Varying a minibinder against a bacterial thioesterase

The target, a thioesterase from Pseudomonadota: MRRLSRIAETLEVDVAFHDVDMMGVVWHGQYLRYLENARWALMNRIGYGFEVILASGFVWPVIECHVRYVRPARFGDRLSVQASLVEWENRLAVNYLVADARTGERVARGRTVQVAVDRGSGAMQFASPPDFLRAVRKVLAGPTEPPA

The starting minibinder, 64 residues long: MEFFFFEKLTREELKEFLRELFSNFPDFEDWFDDPGLSIFLVGDYTIYVFEDPDGNIYLFLVRR

Folding the sequences together gives this model.
């Protein structure tokens, strides 16, 4: 669990009126958009954001998604959405924690798994591309330490 | 086309089902310590798993 503090990014989100259903509760599908936005913030932090991926020659389809809904969120709530990179060598796996930003109480958890696919050949890569691994390892090594 | 599969499961039966569905089963065991709803998107399927406070687990499988 300490990985959350090393390769993680958190967004705070105000629940909008259009995020909720007629009961005033966040629609379960809306959480996927919250998770996606947090994942992009995470990818930007590690230097592997949208523009880098476009130039890489790979696409990264989501192949698995799991969300566990524990507590409803309602219009007017403020949520923290933390995305943590937990696997990178063969897959891009991200765990998410959605919590009430004021109390810390858990609202939902999530996990997505993405895999690199060569755009030209369509081949799924067994090992993640070297540029992705380099970006991740640079963050793990810290801002002042080059890889040994 | 949609297919429904409804099953009431023990926690152990749920874990076995998930292991069969995912070739590399992630460790979700601690996620089920709280009652709630899980939604999985895998291939063409959406799988709903609900565990109530009494420990009853309900699984629904729907093909998109």
């Amino acid at each position: 669990m300490r990985r959350l503090s090393r390769i993680a990014e958190t967004l705070e989100v105000d629940v909008a009126f259009h995020d909720v259903d007629m009961m005033g509760v966040v629609w379960h599908g809306q959480y996927l958009r919250y998770l996606e936005n947090a994942r992009w913030a995470l990818m930007n932090r590690i230097g592997y954001g949208f523009e880098v991926i476009l130039a890489s020659g790979f696409v990264w389809p989501v192949i698995e998604c799991h969300v566990r809904y524990v507590r409803p969120a309602r219009f007017g709530d403020r949520l923290s959405v933390q995305a943590s990179l937990v696997e990178w060598e063969n897959r891009l796996a991200v765990n998410y924690l959605v919590a009430d930003a004021r109390t810390g109480e858990r609202v939902a958890r999530g996990r997505t798994v993405q895999v690199a696919v060569d755009r030209g050949s369509g081949a799924m890569q067994f090992a993640s591309p070297p540029d992705f691994l380099r970006a991740v390892r640079k963050v793990l090594a810290g801002p002042t330490e080059p890889p040994a | 086309m949609e297919f429904f599969f409804f099953e009431k499961l023990t926690r152990e039966e749920l874990k076995e089902f998930l292991r069969e569905l995912f070739s590399n089963f992630p460790d979700f065991e601690d996620w089920f310590d709280d009652p709630g709803l899980s939604i999985f998107l895998v291939g063409d399927y959406t799988i709903y798993v609900f565990e109530d406070p009494d420990g009853n687990i309900y699984l629904f499988l729907v093909r998109r």

The site lay mostly on the target's strands. It took in the stretch from Ile63 to Tyr69, along with Glu87, Asn95, Arg109, Gly110, Arg111 and Val113. Helical residues His28 and Leu32 and loop residues Val70 and Arg106 completed it. Every structure and binding outcome described here was computed, and none was measured.

A script chose the mutations, all of them in the binder. Each variant was made from the baseline, meaning the best design up to that point, and was compared with it. The starting design served as the first baseline, although it could not be placed on the target with confidence.

The first variant combined p.Phe22Tyr, in a loop, with p.Phe28Asn, in the second helix. Without a reliable pose, neither phenylalanine had known partners. The predicted effect was neutral. Both mutations added polar groups, but the binder's position remained uncertain, and the baseline was kept.

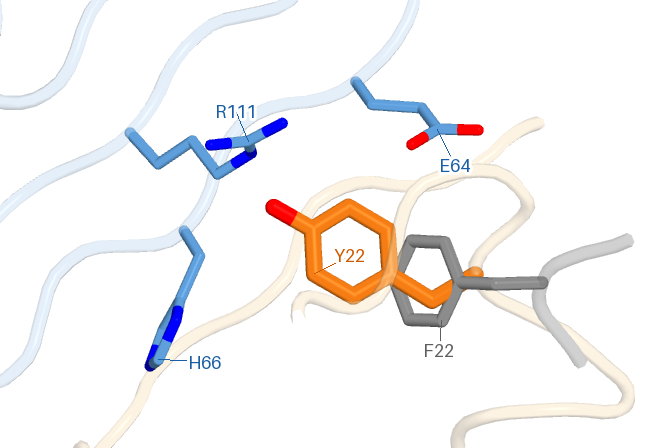
The p.Phe22Tyr mutation near target Glu64, His66 and Arg111, with the old side chain in gray, the new one in orange and target residues in blue. In every panel, a dashed line is a polar contact in that particular model; only those that persist from model to model count as bonds in the text.

Next came p.Leu37Lys and p.Phe40Met, which replaced two hydrophobic residues of the binder's second strand, neither with established contacts. The modelled interaction got weaker. No dependable pose emerged, and the loss could not be assigned to either mutation.

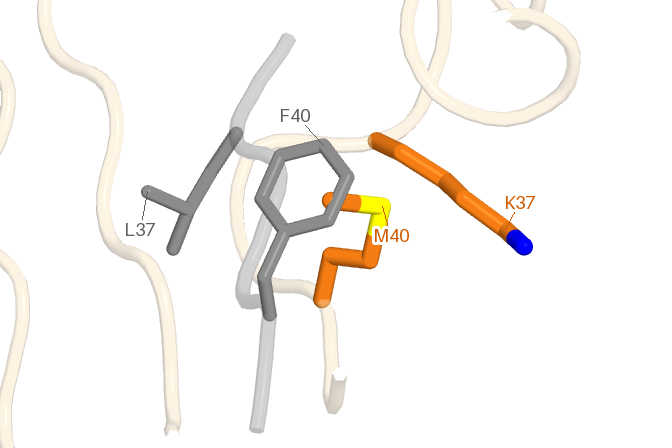
The p.Leu37Lys and p.Phe40Met mutations, with the old binder laid onto the new pose and no target residue close enough to draw.

In the same strand, p.Ser38Ala and p.Ile39Pro changed two adjacent residues whose partners were also unknown. Their predicted effect was negative, and the placement stayed unresolved. Proline lacks a backbone NH and fits poorly within strands, so it was a plausible cause, but the loss of the serine hydroxyl could have mattered too.

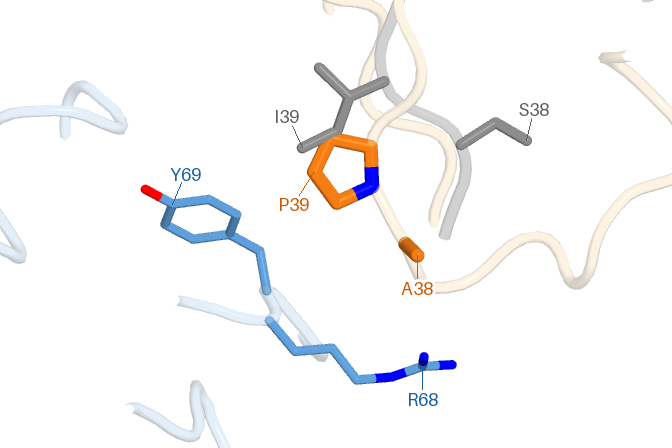
The p.Ser38Ala and p.Ile39Pro mutations near target Arg68 and Tyr69, with the old binder laid onto the new pose.

On its own, p.Phe28Glu put a negative charge in the second helix, in place of a ring with no defined contacts. The modelled interaction stayed about the same. Although the site was rich in arginine, this extra acid did not settle the binder on it.

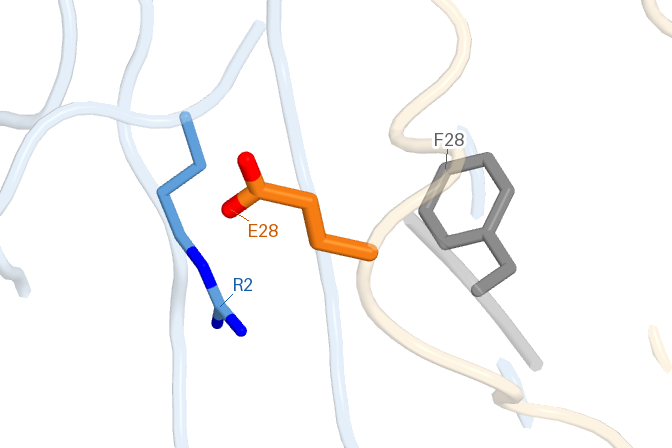
The p.Phe28Glu mutation near target Arg2, with the old binder laid onto the new pose.

Further along that helix, p.Trp31Tyr exchanged one aromatic residue for a smaller one. What the tryptophan touched could not yet be said. The predicted effect was negative. The broader indole ring may have offered useful packing surface, though this variant had no reliable pose to test that idea against.

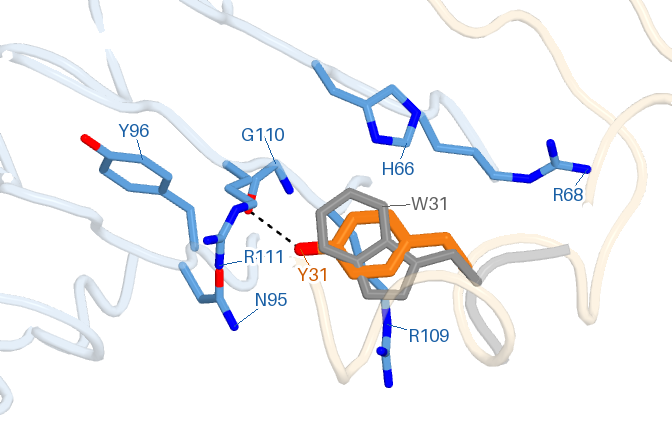
The p.Trp31Tyr mutation with target His66, Arg68, Asn95, Tyr96, Arg109, Gly110 and Arg111.

Another variant paired p.Pro35Arg, in the loop before the second strand, with p.Phe40His, within the strand. Neither original residue had an assignable partner. A weaker modelled interaction followed. The pose was again uncertain, leaving no contacts to explain the result.

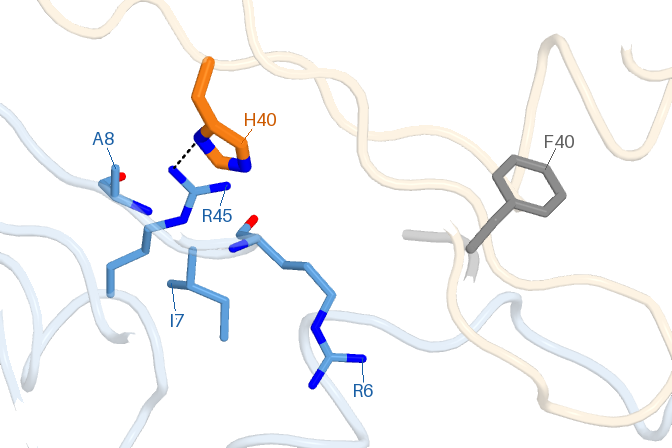
The p.Phe40His mutation near target Arg6, Ile7, Ala8 and Arg45, with the old binder laid onto the new pose.

The mutations p.Pro26Asn and p.Leu37Glu removed a loop proline and made a strand position acidic, still with no known contacts for the old residues. The predicted effect was negative, and the binder remained unplaced. A looser loop or the missing leucine could each have been responsible. The starting design was still the baseline.

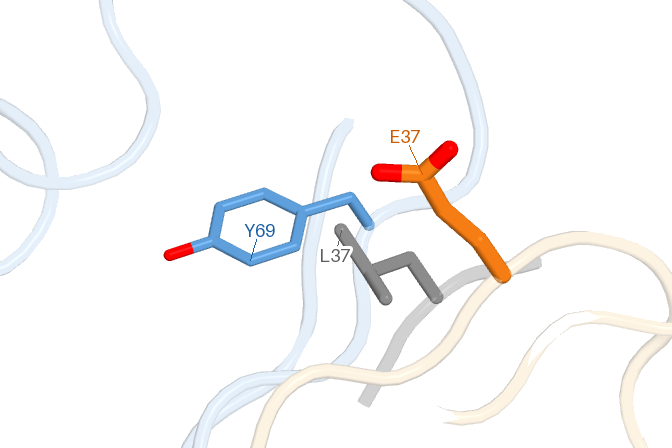
The p.Leu37Glu mutation beside target Tyr69.

With p.Phe22Val, a loop ring of unknown contacts became a small, branched side chain. The modelled interaction got much stronger, and this variant became the baseline. The binder now had a credible pose, in which its second strand formed backbone hydrogen bonds with the target's strand at Cys65, Val67 and Tyr69. Val22 itself only grazed target Glu64, so its own contact hardly explained the gain. Removing a bulky ring may have let the loop settle, which would fit the lack of progress in the variant carrying tyrosine there.

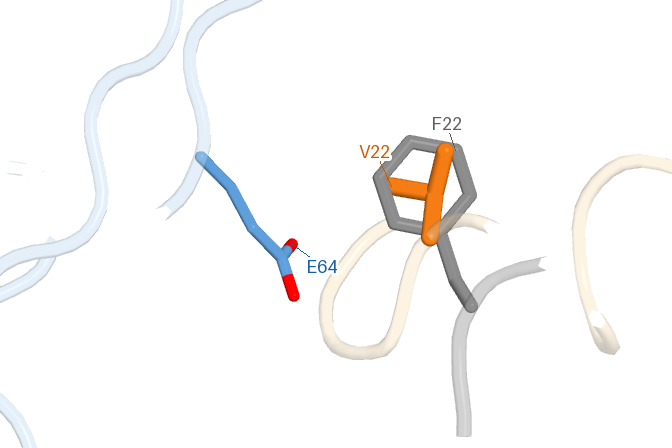
The p.Phe22Val mutation beside target Glu64.

The mutation p.Asp34Glu lengthened an acidic loop residue by one carbon. Asp34 had made a salt bridge with target Arg106, packed against Val70 and formed a backbone hydrogen bond to Arg68. The predicted effect was neutral. Glu34 kept those contacts and also reached target Arg71, while binder Asp33 gained a salt bridge with target Arg106. Exposed ion pairs compete with water and often add little, which may be why these brought no advantage. Asp34 stayed in the baseline.

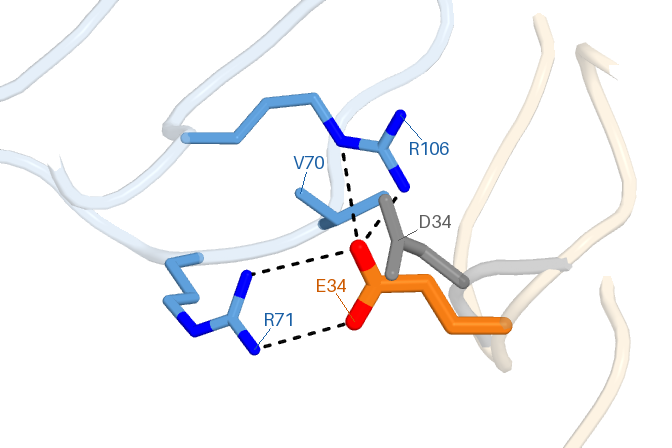
The p.Asp34Glu mutation with target Val70, Arg71 and Arg106.

In the second helix, p.Phe32Trp enlarged a ring that had rested against target Arg68. The modelled interaction got weaker. Trp32 still packed on that arginine, and binder Pro26 gained contact with target Arg111, so the contacts did not account for the decline. The larger ring may have fitted the available space less well.

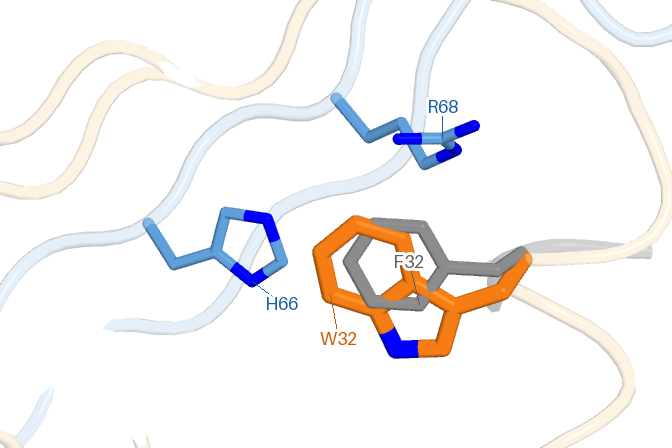
The p.Phe32Trp mutation with target His66 and Arg68.

Back in the second strand, p.Phe40Val shrank a side chain that had packed against target His66. The predicted effect was positive, and Val40 joined Val22 in the baseline. The valine still touched His66, but the surrounding contacts shifted. Binder Ser23 gained a hydrogen bond to target Arg111, while binder Asn24 lost its backbone bond to that arginine and binder Phe25 left His66. Binder Arg11 also came close to target Arg68, a meeting of like charges. Valine's preference for strands and its compact shape may have outweighed these costs. Methionine and histidine, tried here only alongside other mutations, lack its branching next to the backbone.

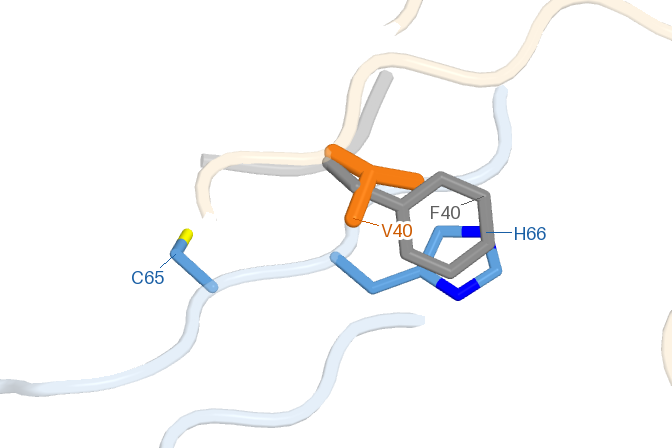
The p.Phe40Val mutation with target Cys65 and His66.

The mutation p.Leu37Lys then returned by itself. In the baseline, Leu37 packed against target Tyr69 and shared a backbone hydrogen bond with it. The predicted effect was strongly negative, and the binder could no longer be placed reliably. Leucine probably held this end of the strand through hydrophobic contact with the tyrosine ring. Repulsion from nearby arginines may have added to the loss, but the earlier variant with glutamate here had also fallen back, which was consistent with a need for a nonpolar side chain.

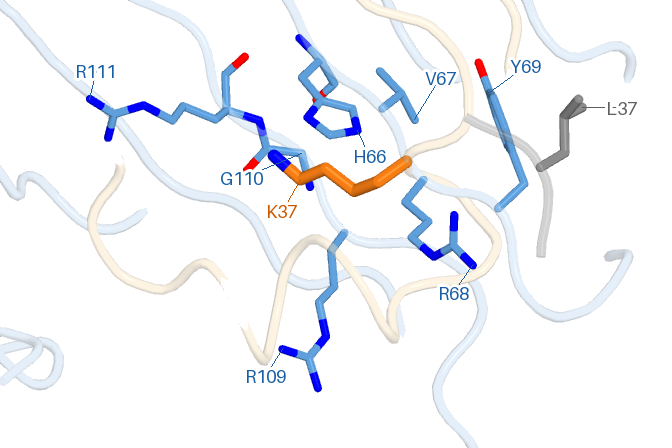
The p.Leu37Lys variant laid onto the earlier design's pose, with target His66, Val67, Arg68, Tyr69, Arg109, Gly110 and Arg111.

Two mutations on one face of that strand came together in p.Ile39Leu and p.Leu41Phe. Ile39 had packed against target His28 and Tyr69 and was bonded backbone to backbone with Val67. Leu41 had both packed against target Cys65 and hydrogen-bonded to its backbone. The modelled interaction got stronger, and both mutations entered the baseline. Leu39 kept the backbone bond but gave up the packing, while Phe41 kept both kinds of contact. Elsewhere, binder Asp30 gained a backbone hydrogen bond to target Arg109, and binder Ser38 lost its bond to target His66. The pair may have seated the strand better, but this variant could not separate their contributions.

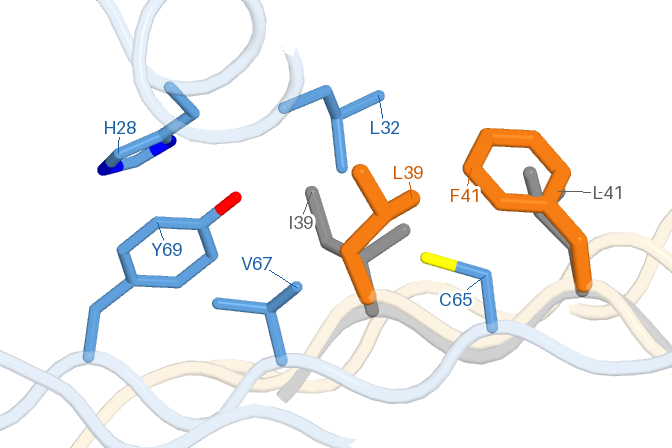
The p.Ile39Leu and p.Leu41Phe mutations with target His28, Leu32, Cys65, Val67 and Tyr69.

The reversion p.Phe41Leu removed the ring that lay against target Cys65 and left Leu39 in place. The modelled interaction became much weaker. Leu41 retained the packing and the backbone bond at Cys65, but binder Asp30 lost its bond to target Arg109. This isolated Phe41 as important, at least alongside Leu39. Its larger, flat side chain probably filled the space near target Cys65 and Leu32 more completely.

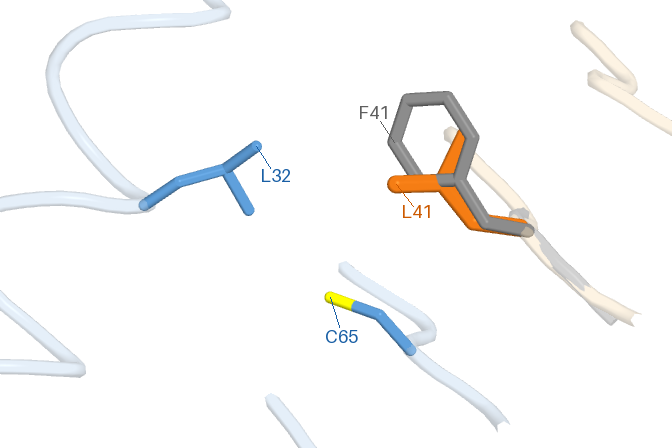
The p.Phe41Leu mutation with target Leu32 and Cys65.

The mutation p.Phe32Tyr added only a hydroxyl to the ring that packed against target Arg68. Its predicted effect was strongly negative, and no trustworthy pose remained. Together with the tryptophan result, this suggested a snug position with little tolerance for added size or polarity.

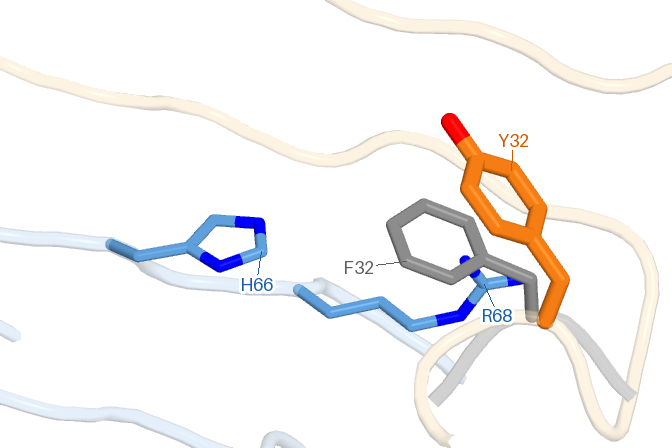
The p.Phe32Tyr mutation with target His66 and Arg68.

One helical turn away, p.Phe28Leu replaced a ring that made only glancing contact with target His66. The predicted effect was negative. Leu28 packed against target Arg111, but binder Phe25 lost its packing there and binder Ser23 lost its hydrogen bond to the same arginine. Binder Asp30 traded its backbone bond to target Arg109 for a salt bridge, and binder Phe32 picked up target His66. Phe28 may have helped arrange its neighbors in the bound pose. Such a role could have gone unseen when asparagine and glutamate were tried on a binder with no settled position.

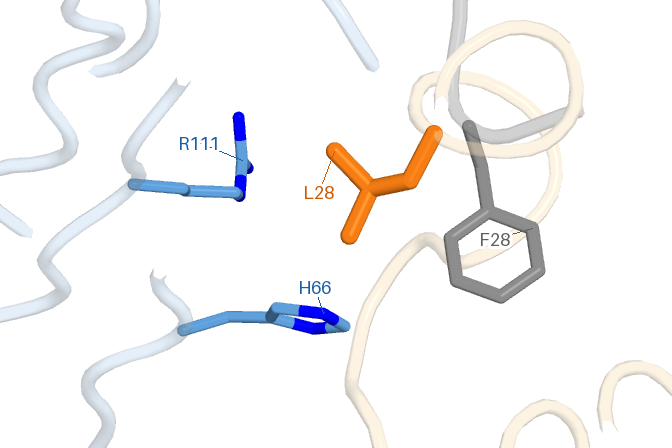
The p.Phe28Leu mutation with target His66 and Arg111.

A further variant joined p.Phe32Tyr to the reversion p.Leu39Ile. In the baseline, Phe32 packed on target Arg68 and Leu39 shared a backbone bond with target Val67. The modelled interaction got far weaker, even though contacts appeared. Tyr32 hydrogen-bonded to target His66 and packed against both it and Arg68. Ile39 kept the backbone bond and recovered the packing on target His28 and Tyr69. Binder Glu51 formed a salt bridge with target Arg68, and binder Asn24 regained its backbone bond to target Arg111. However, the bonds from binder Ser23 to target Arg111 and from binder Asp30 to target Arg109 disappeared. Tyr32 alone had already caused a large predicted loss, so it was the likelier cause, and the effect of Ile39 remained unclear.

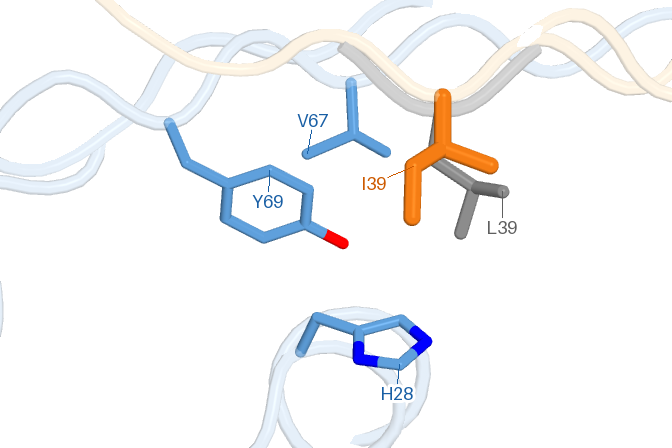
The p.Leu39Ile mutation with target His28, Val67 and Tyr69.

With p.Phe32Ala, the ring against target Arg68 was cut back to a methyl group. The predicted effect was negative and large, and the pose became unreliable. Alanine suits helices, so lost packing was a more plausible reason than a disrupted helix. Larger, more polar and smaller replacements had now all fared worse than phenylalanine.

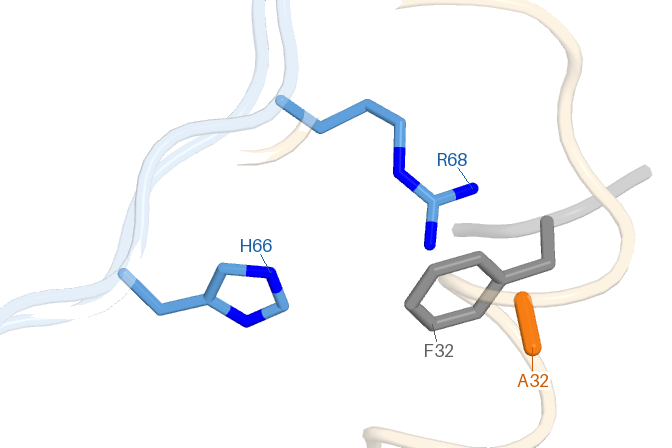
The p.Phe32Ala mutation with target His66 and Arg68.

In the loop before the second helix, p.Ser23Gly removed a side chain that hydrogen-bonded to target Glu64 and Arg111. The serine also made a backbone bond to Glu64. A much weaker modelled interaction resulted. Gly23 held no consistent contact with the target, and binder Asp30 lost its bond to target Arg109, although binder Ser38 regained one to target His66. A hydroxyl can both donate and accept hydrogen bonds, which suits a spot between an acid and an arginine. Glycine removed that link and probably loosened the loop as well.

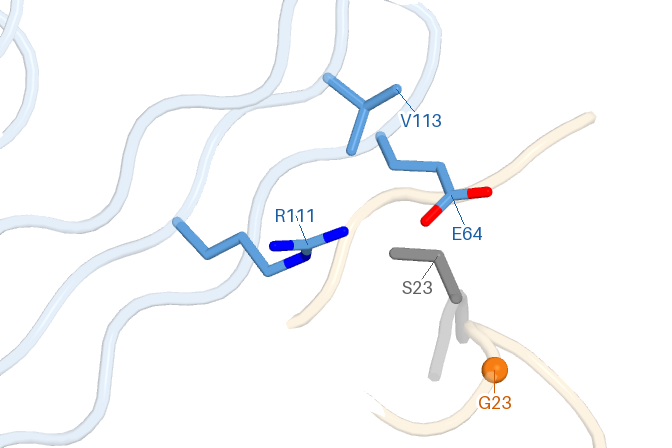
The p.Ser23Gly mutation with target Glu64, Arg111 and Val113.

The best design overall carried p.Phe22Val, p.Ile39Leu, p.Phe40Val and p.Leu41Phe. Its modelled interaction was far stronger than that of the starting design, and its interface was predicted with confidence.

Its sequence: MEFFFFEKLTREELKEFLRELVSNFPDFEDWFDDPGLSLVFVGDYTIYVFEDPDGNIYLFLVRR

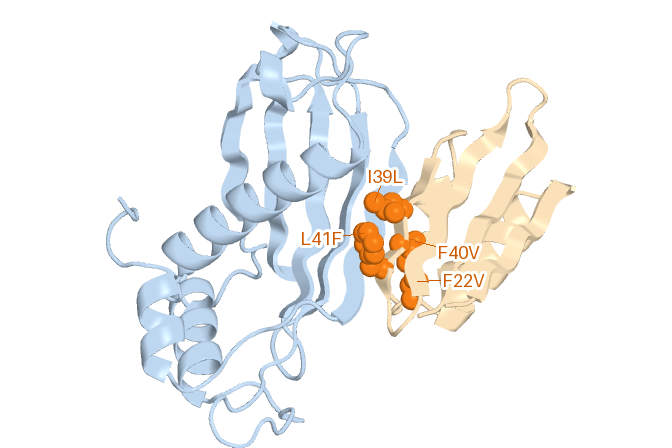
The whole final complex, with the target in pale blue, the binder in pale orange and the side chains that differ from the start as orange spheres.

For this target, the predictions favored a binder that paired a strand with the target's own. Binder Leu37, Leu39 and Phe41 made backbone hydrogen bonds with target Tyr69, Val67 and Cys65, respectively. The preferred side chains were leucine at 37 against Tyr69, a compact valine at 40 against His66, and phenylalanine at 41 against Cys65. Binder Ser38 added a hydrogen bond to target Arg68, and binder Val42 packed on target Glu64.

Beside the strand, the predictions favored aromatic side chains against the target's arginine-rich surface. Binder Trp31 lay across target His66, Arg68, Arg109, Gly110 and Arg111, with binder Phe32 on Arg68, Phe25 on Arg111 and Phe28 in a likely supporting role. In the loops, they favored a small residue at binder position 22 and a serine at 23 linking target Glu64 and Arg111. Either acid served at binder position 34, opposite target Arg106. The backbone bond from binder Asp30 to target Arg109 was absent from several variants with weaker predicted binding, though it was never shown to be the cause.

The predictions argued against a bulky ring at binder position 22, glycine at 23, leucine at 28, tyrosine at 31, any of the tested replacements for Phe32, a charge at 37, and leucine at 41 alongside Leu39. Proline within the strand was also suspect. Added salt bridges and hydrogen bonds did not by themselves strengthen the modelled interaction, which seemed to depend more on side chains of the right size around a well-paired strand.